# Fitting a nanobody to a VapC45 PIN-like domain

An arginine near the end of a helix stood out at this site, because the starting nanobody engaged its backbone, a part easily overlooked beside the long, charged side chain. The target was a VapC45 PIN-like domain-containing protein. Every structure and every change in binding described here was predicted by computation, and none was checked by experiment.

Target sequence: MSSPRNTASAKRKSKRSAERNSSAQKSSPPPEFLLDRCLGKGVAIGLAELGWIIHRITDHFPNDAQAITDEEWIDYGLCHGWIPLCKDSRIKSRPAERRPLVDHDAPLFYLDNQQLVITEMIARFHSAQAAIYRAIRRGGAAAYAVGPVGQRLRKTWP

Starting nanobody: EVQLVESGGGLVQTGDSLRLSCAASGSTFGIRTMAWFRQAPGKQRELVARVNQWGGEKYADFAKVRFTISRDTAKQTVYLQMSSLRPEDTAVYYCAVLIKGKRYWGQGTQVTVSS

Structure prediction before any mutation:
């Protein structure tokens, strides 16, 4: 990420011939994700091996993140630019967890089945990667259910 | 704390183009949403466009054809290119940024479009 040395306001952005496809607005880093404790270490490792940039809440909160609320860790992640991945979503029934998404204009992604083994969880997230990335780039507070491999990403809130 | 300085407003004629700029100073800005809002006399402040920290853009319906938002994360600056301006675009235009769940506002720049 750039530092403050590039704070010159009012500069004309035009006439950099090479910048037609490389302006800062068109060049963004790949998304990074913060994983719910319940997804576990195996999902984090599997997604990282597939090229995802993964952070785990257990690496960022004391006591294996047992005392942290969904609102707190989601807000923490979004402050760092990390998109929340959840094993399930209580966001439909718990408006307080929606607040970080609204405050950060960002989506959350969750699995719609609690009975998945690790390999299926990884497969669902990874098969949906392109759709997840598109939703992130479009932005907006939203929750998306990540269904079985082959199904389209489903916005479930709002 | 972040400070936002808008510039580029003014009086223009219908059909003209205008480019607004908003420079942020302080903490690194490229990981948060930057936005333009506007407020016309007697109306509520409304979103014009925003660009998130991943480069995604969203526009209000009135803006999506005629306006382009962009950001330069290296310069901590967001731009609004406005084309084919109409008298109904007359408003105070505000830069806004979202940091850690809190929205910060610039002081606004007046855009006036005459017939």

Numbering ran sequentially along each chain and followed no antibody scheme. In the binder's CDR2 loop, N52 hydrogen-bonded to the backbone of that arginine, target R137, and R50 to the backbone of target R138. Binder W54 lay against target P31, G81, I83, A106 and I136, while its backbone bonded to target S28 and R137. Binder R32 in CDR1 and K100 in CDR3 both rested on target C79, with R32 also bonding to its backbone.

## CDR1 and CDR3 beside target C79 and D103

In the R32→Q/G101→S variant, the binder's predicted hold on the target was about unchanged. Binder Q32 gave up the arginine's contacts with target C79 and leaned on target H104, while S101 only grazed target D103, as the glycine had. The pose shifted, and binder R50 lost its bond to target R138. The new packing may have offset these losses. The starting sequence remained the working design.

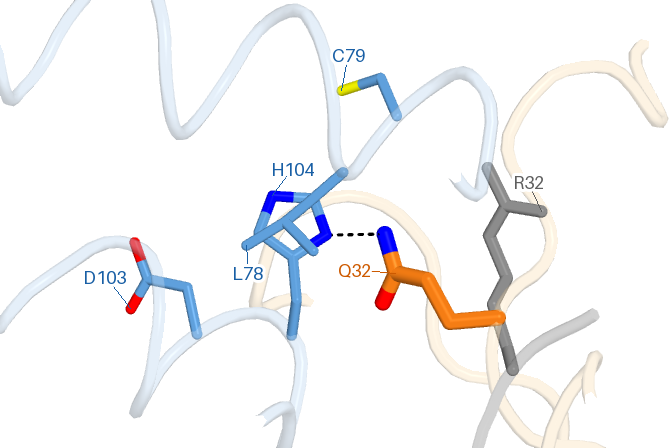
R32→Q is shown near target L78, C79, D103 and H104, with the old side chain gray, the new one orange and target residues blue. Each close-up shows one of several predicted models, with close polar atoms joined by dashes; the description keeps to bonds found in a majority of the models.

## CDR2 along target R137 and R138

For N52→L/Q53→V, predicted binding deteriorated relative to the working design. Binder N52 had bonded to the backbone of target R137, whereas Q53 had only brushed target L78 and G81. The variant could not be placed reliably, so its contacts were unknown. A leucine side chain cannot form hydrogen bonds, which offered a plausible explanation, although the valine may also have contributed.

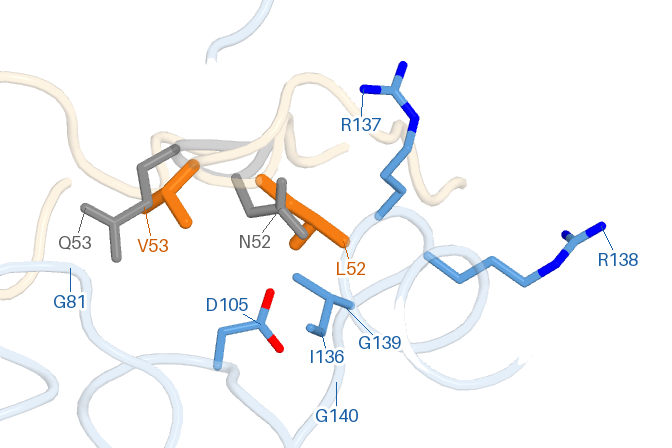
N52→L/Q53→V is laid onto the earlier design's pose, near target G81, I136, R137 and R138.

Adding R50→Y/G56→P to the binder was expected to weaken binding. Binder R50 had bonded to the backbone of target R138, and G56 had lightly touched target R137. No dependable pose emerged afterward. Tyrosine lacks arginine's charge and flexible reach, and proline restricts a backbone that glycine leaves free, so either could have disturbed the loop.

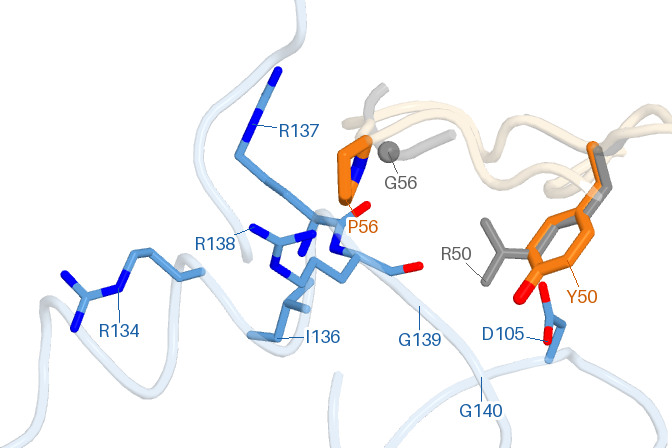
R50→Y/G56→P is laid onto the earlier design's pose, near target D105, R137 and R138.

The I31→K/G56→Y variant looked like a step backward in the prediction. Binder I31, in CDR1, had made no steady target contact, and G56 had scarcely met target R137. With the new pose uncertain, the contacts did not explain the loss. The working design was still the starting sequence.

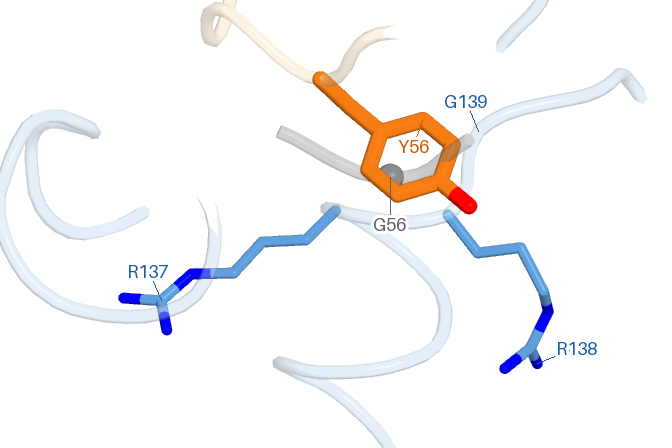
G56→Y is shown beside target R137, R138 and G139.

## CDR1 between target H80 and D105

In the R32→H/T33→Q variant, the binder's modelled hold was far stronger. Binder T33 had barely reached target D105, but Q33 hydrogen-bonded to it. Glutamine is longer than threonine, and its amide can donate a hydrogen bond to a carboxylate. The pose shifted, and binder H32 made no steady contact where the arginine had held target C79. The new bond was a likely contributor, but neither replacement was tested alone. Both entered the working design.

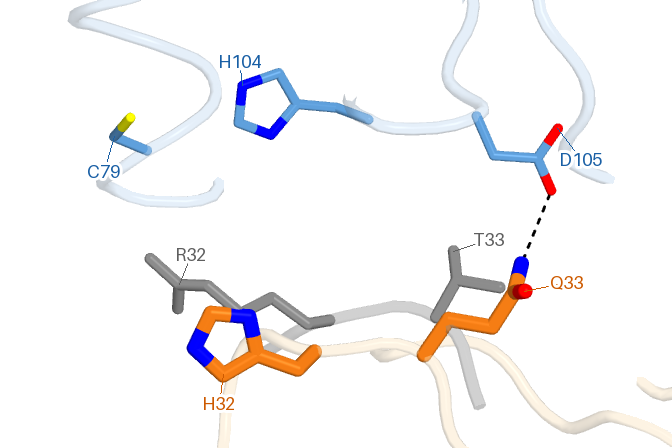
R32→H/T33→Q is shown with target C79, H104 and D105.

With I31→L/L98→Y, computed binding deteriorated sharply against this new working design. Binder I31 had by now settled against target H80, whereas L31 only skimmed target C79. In CDR3, binder L98 had lightly touched target D103, H104 and D105, and Y98 kept no steady contact. As the pose moved, binder Q33 lost its bond to target D105, and W54 left target P31 while gaining a bond to the backbone of target G81. The cost may thus have come partly from contacts away from the replaced residues.

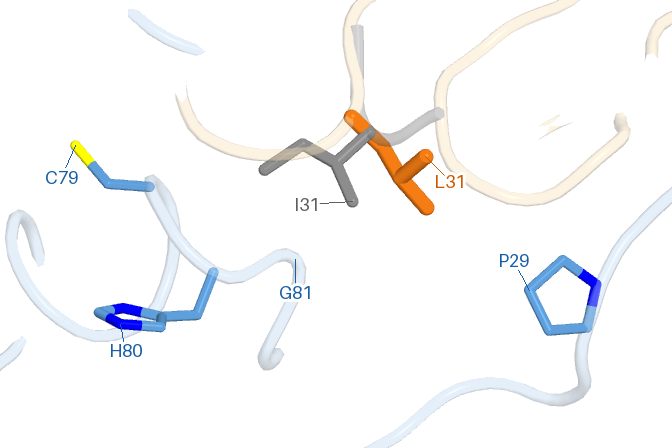
I31→L is shown with target P29, C79, H80 and G81.

## The nonpolar patch around target I83

Adding W54→M/G55→Q was predicted to make binding far weaker. Binder W54 had covered target P31, G81, I83 and I136, and G55 had just touched target S28. The variant had no trustworthy pose. Methionine is nonpolar too, but probably could not stand in for a broad, rigid ring. The loss of the neighbouring glycine may also have mattered.

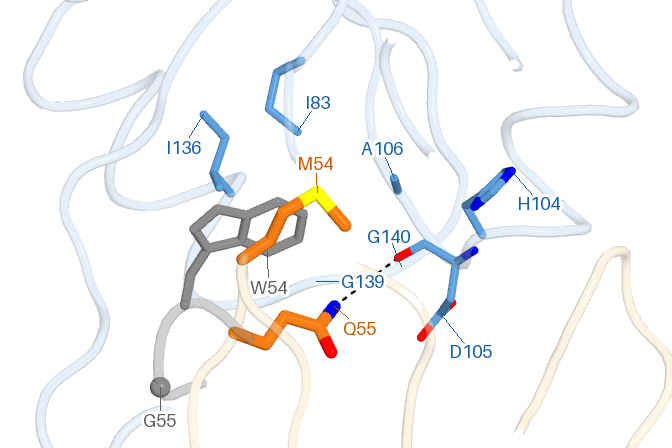
W54→M/G55→Q is shown near target I83, A106 and I136.

## CDR3 beside target D75 and C79

The F29→S/K100→E variant looked like a large improvement in the model. Binder K100 had formed a salt bridge with target D75 and lain against target C79 and H104, of which E100 kept only C79. Binder position 29 had no steady contact before or after.

Elsewhere, binder H32 gained a hydrogen bond to the backbone of target L78 and packing against C79, and the backbone of binder G55 bonded to target R137. Bonds from binder N52 to the backbone of target I136, and between the backbones of binder G101 and target D103, disappeared. Losing a salt bridge hardly explained a gain, so the benefit may have come from how the loops settled, through either replacement. Both were carried forward.

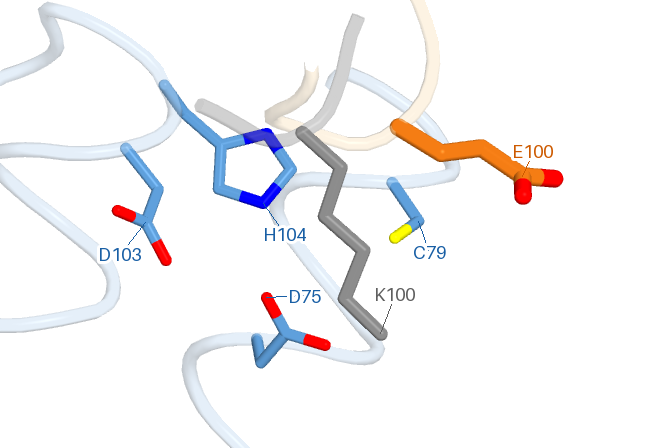
K100→E is shown with target D75, C79, D103 and H104.

## The loops facing target H104, R137 and L78

In the G56→R/G101→S variant, the predicted hold was far weaker. Binder G56 had grazed target R137, and G101 had grazed target D103 and H104. No reliable placement survived the change. S101 had appeared earlier without net harm, though in another background, so suspicion leaned toward R56, which would bring bulk and positive charge near the target's arginines.

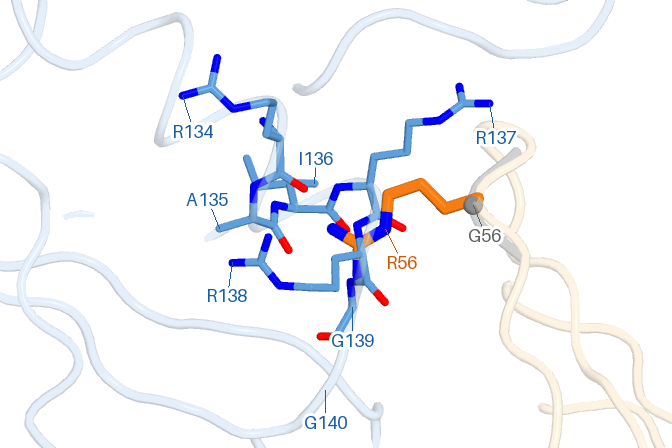
G56→R is laid onto the earlier design's pose, near target R134, R137 and R138.

For L98→E/G101→T, modelled binding fell far below that of the working design. Binder L98 had rested against target H104, with G101 at the fringe of the same patch. The new pose was unresolved, but glutamate may have been repelled by target D103 and D105, and a branched threonine may have cramped the loop.

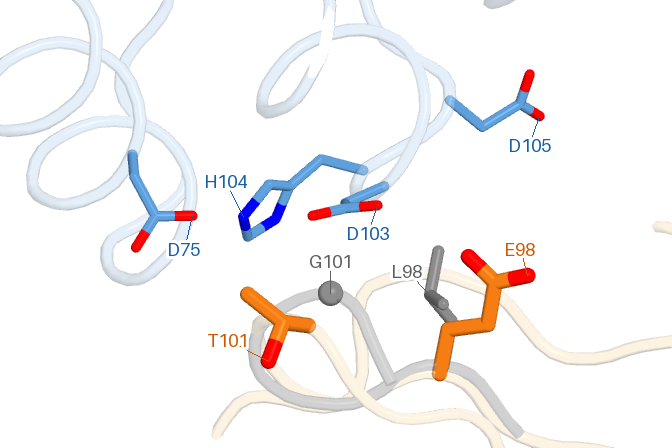
L98→E/G101→T is laid onto the earlier design's pose, near target D75, D103, H104 and D105.

Adding G56→K/L98→F was expected to loosen binding greatly. Without a credible pose, neither the light touch of binder position 56 on target R137 nor the packing of position 98 on target H104 could be followed. Phenylalanine kept leucine's nonpolar character but changed its shape, and lysine displaced a glycine again. Either could have spoiled the fit.

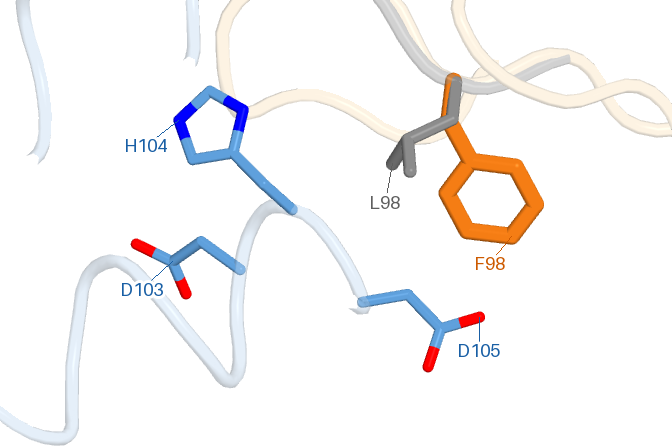
L98→F is laid onto the earlier design's pose, beside target D103, H104 and D105.

The H32→Y/G56→Y variant looked like a long step backward in the prediction. Binder H32 had bonded to the backbone of target L78 and lain against C79, while G56 had bordered target R137. The variant could not be positioned with confidence. Tyrosine carries its hydrogen-bonding group farther out than histidine, but Y56 had already featured in a loss, so the fault could not be assigned to position 32.

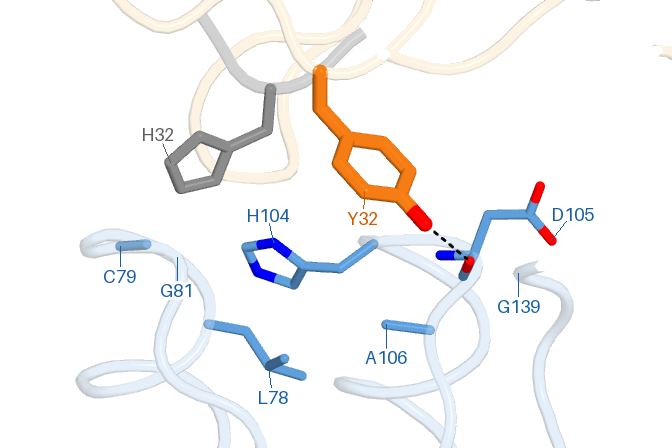
H32→Y is shown near target L78, C79, H104 and D105.

## CDR2 between target D105 and R137

In the R50→L/N52→Q variant, the binder's computed hold was far weaker. In the working design, binder R50 formed a salt bridge with target D105 and bonded to the backbone of R138, while binder N52 bonded to the backbone of target R137. No firm pose was found for the variant. Leucine could supply neither of the arginine's interactions, and glutamine may have carried its amide too far.

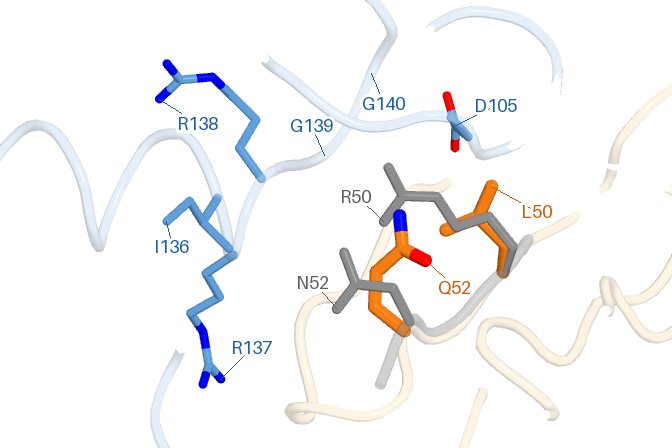
R50→L/N52→Q is laid onto the earlier design's pose, near target D105, R137 and R138.

With G55→Q/G56→V, predicted binding deteriorated greatly. The backbone of binder G55 had bonded to target R137, which G56 also brushed, and the variant's placement was uncertain. Glycine permits backbone angles that other residues resist, so this pair may have shaped the turn beside binder W54.

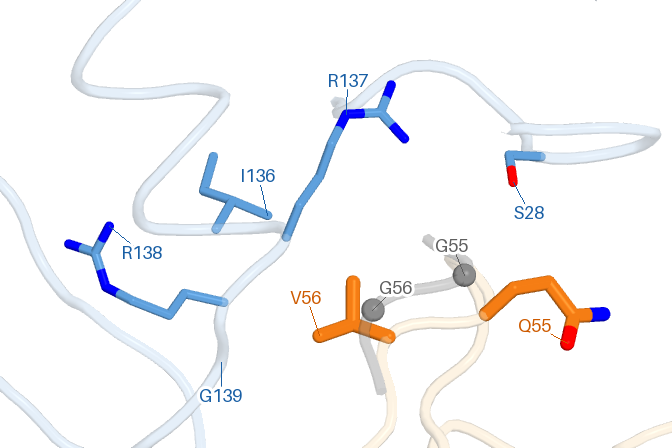
G55→Q/G56→V is shown near target S28, I136, R137 and R138.

Adding R50→K/G56→P was predicted to weaken binding severely, and gave no dependable pose. Lysine retained the charge of binder R50 but lacked the branched guanidinium group that could have linked target D105 and R138. Proline, replacing the glycine beside target R137, might equally have caused the loss alone.

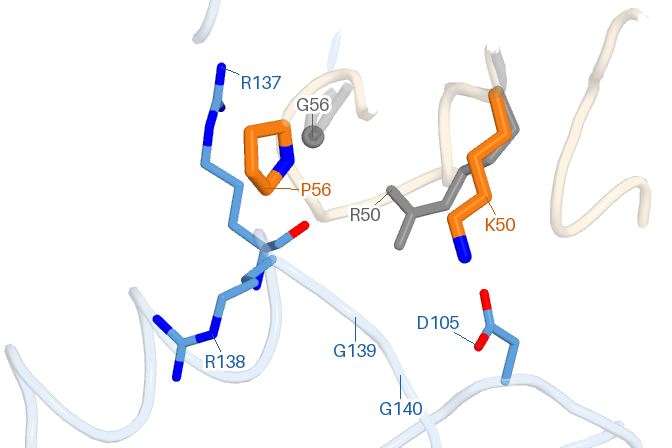
R50→K/G56→P is laid onto the earlier design's pose, near target D105, R137 and R138.

## The whole interface

The best design carried F29→S/R32→H/T33→Q/K100→E. It was predicted to bind far better than the start, and its interface was modelled with confidence.

Final nanobody: EVQLVESGGGLVQTGDSLRLSCAASGSTSGIHQMAWFRQAPGKQRELVARVNQWGGEKYADFAKVRFTISRDTAKQTVYLQMSSLRPEDTAVYYCAVLIEGKRYWGQGTQVTVSS

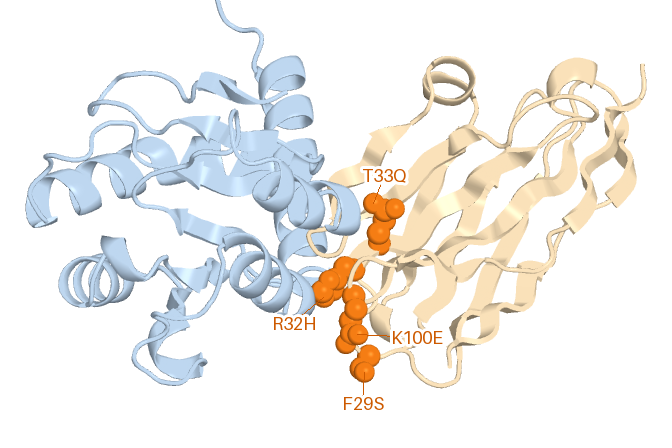
The final complex is shown with the target pale blue, the binder pale orange and side chains that differ from the start as orange spheres.

The predictions favored a binder that combined hydrogen bonds to the target's backbone with cover for its nonpolar patch. In CDR2, that meant a broad aromatic W54 on target P31, I83 and I136, a short amide at N52 for the backbone of target R137, and a long, positive R50 between target D105 and R138. The backbones of binder W54 and G55 also held target R137.

In CDR1, they favored H32 against target L78 and C79, with Q33 long enough to bond to target D105. In CDR3, aliphatic L98 lay on target H104, and E100, which arrived together with S29, lay on target C79.

They disfavored aromatic or acidic residues at binder position 98, and variants that altered I31, R50, N52, W54 or G55. Most consistently, every variant that replaced binder G56 fared worse, whatever the new side chain. Because all replacements came in pairs, each preference at a single position remained an inference.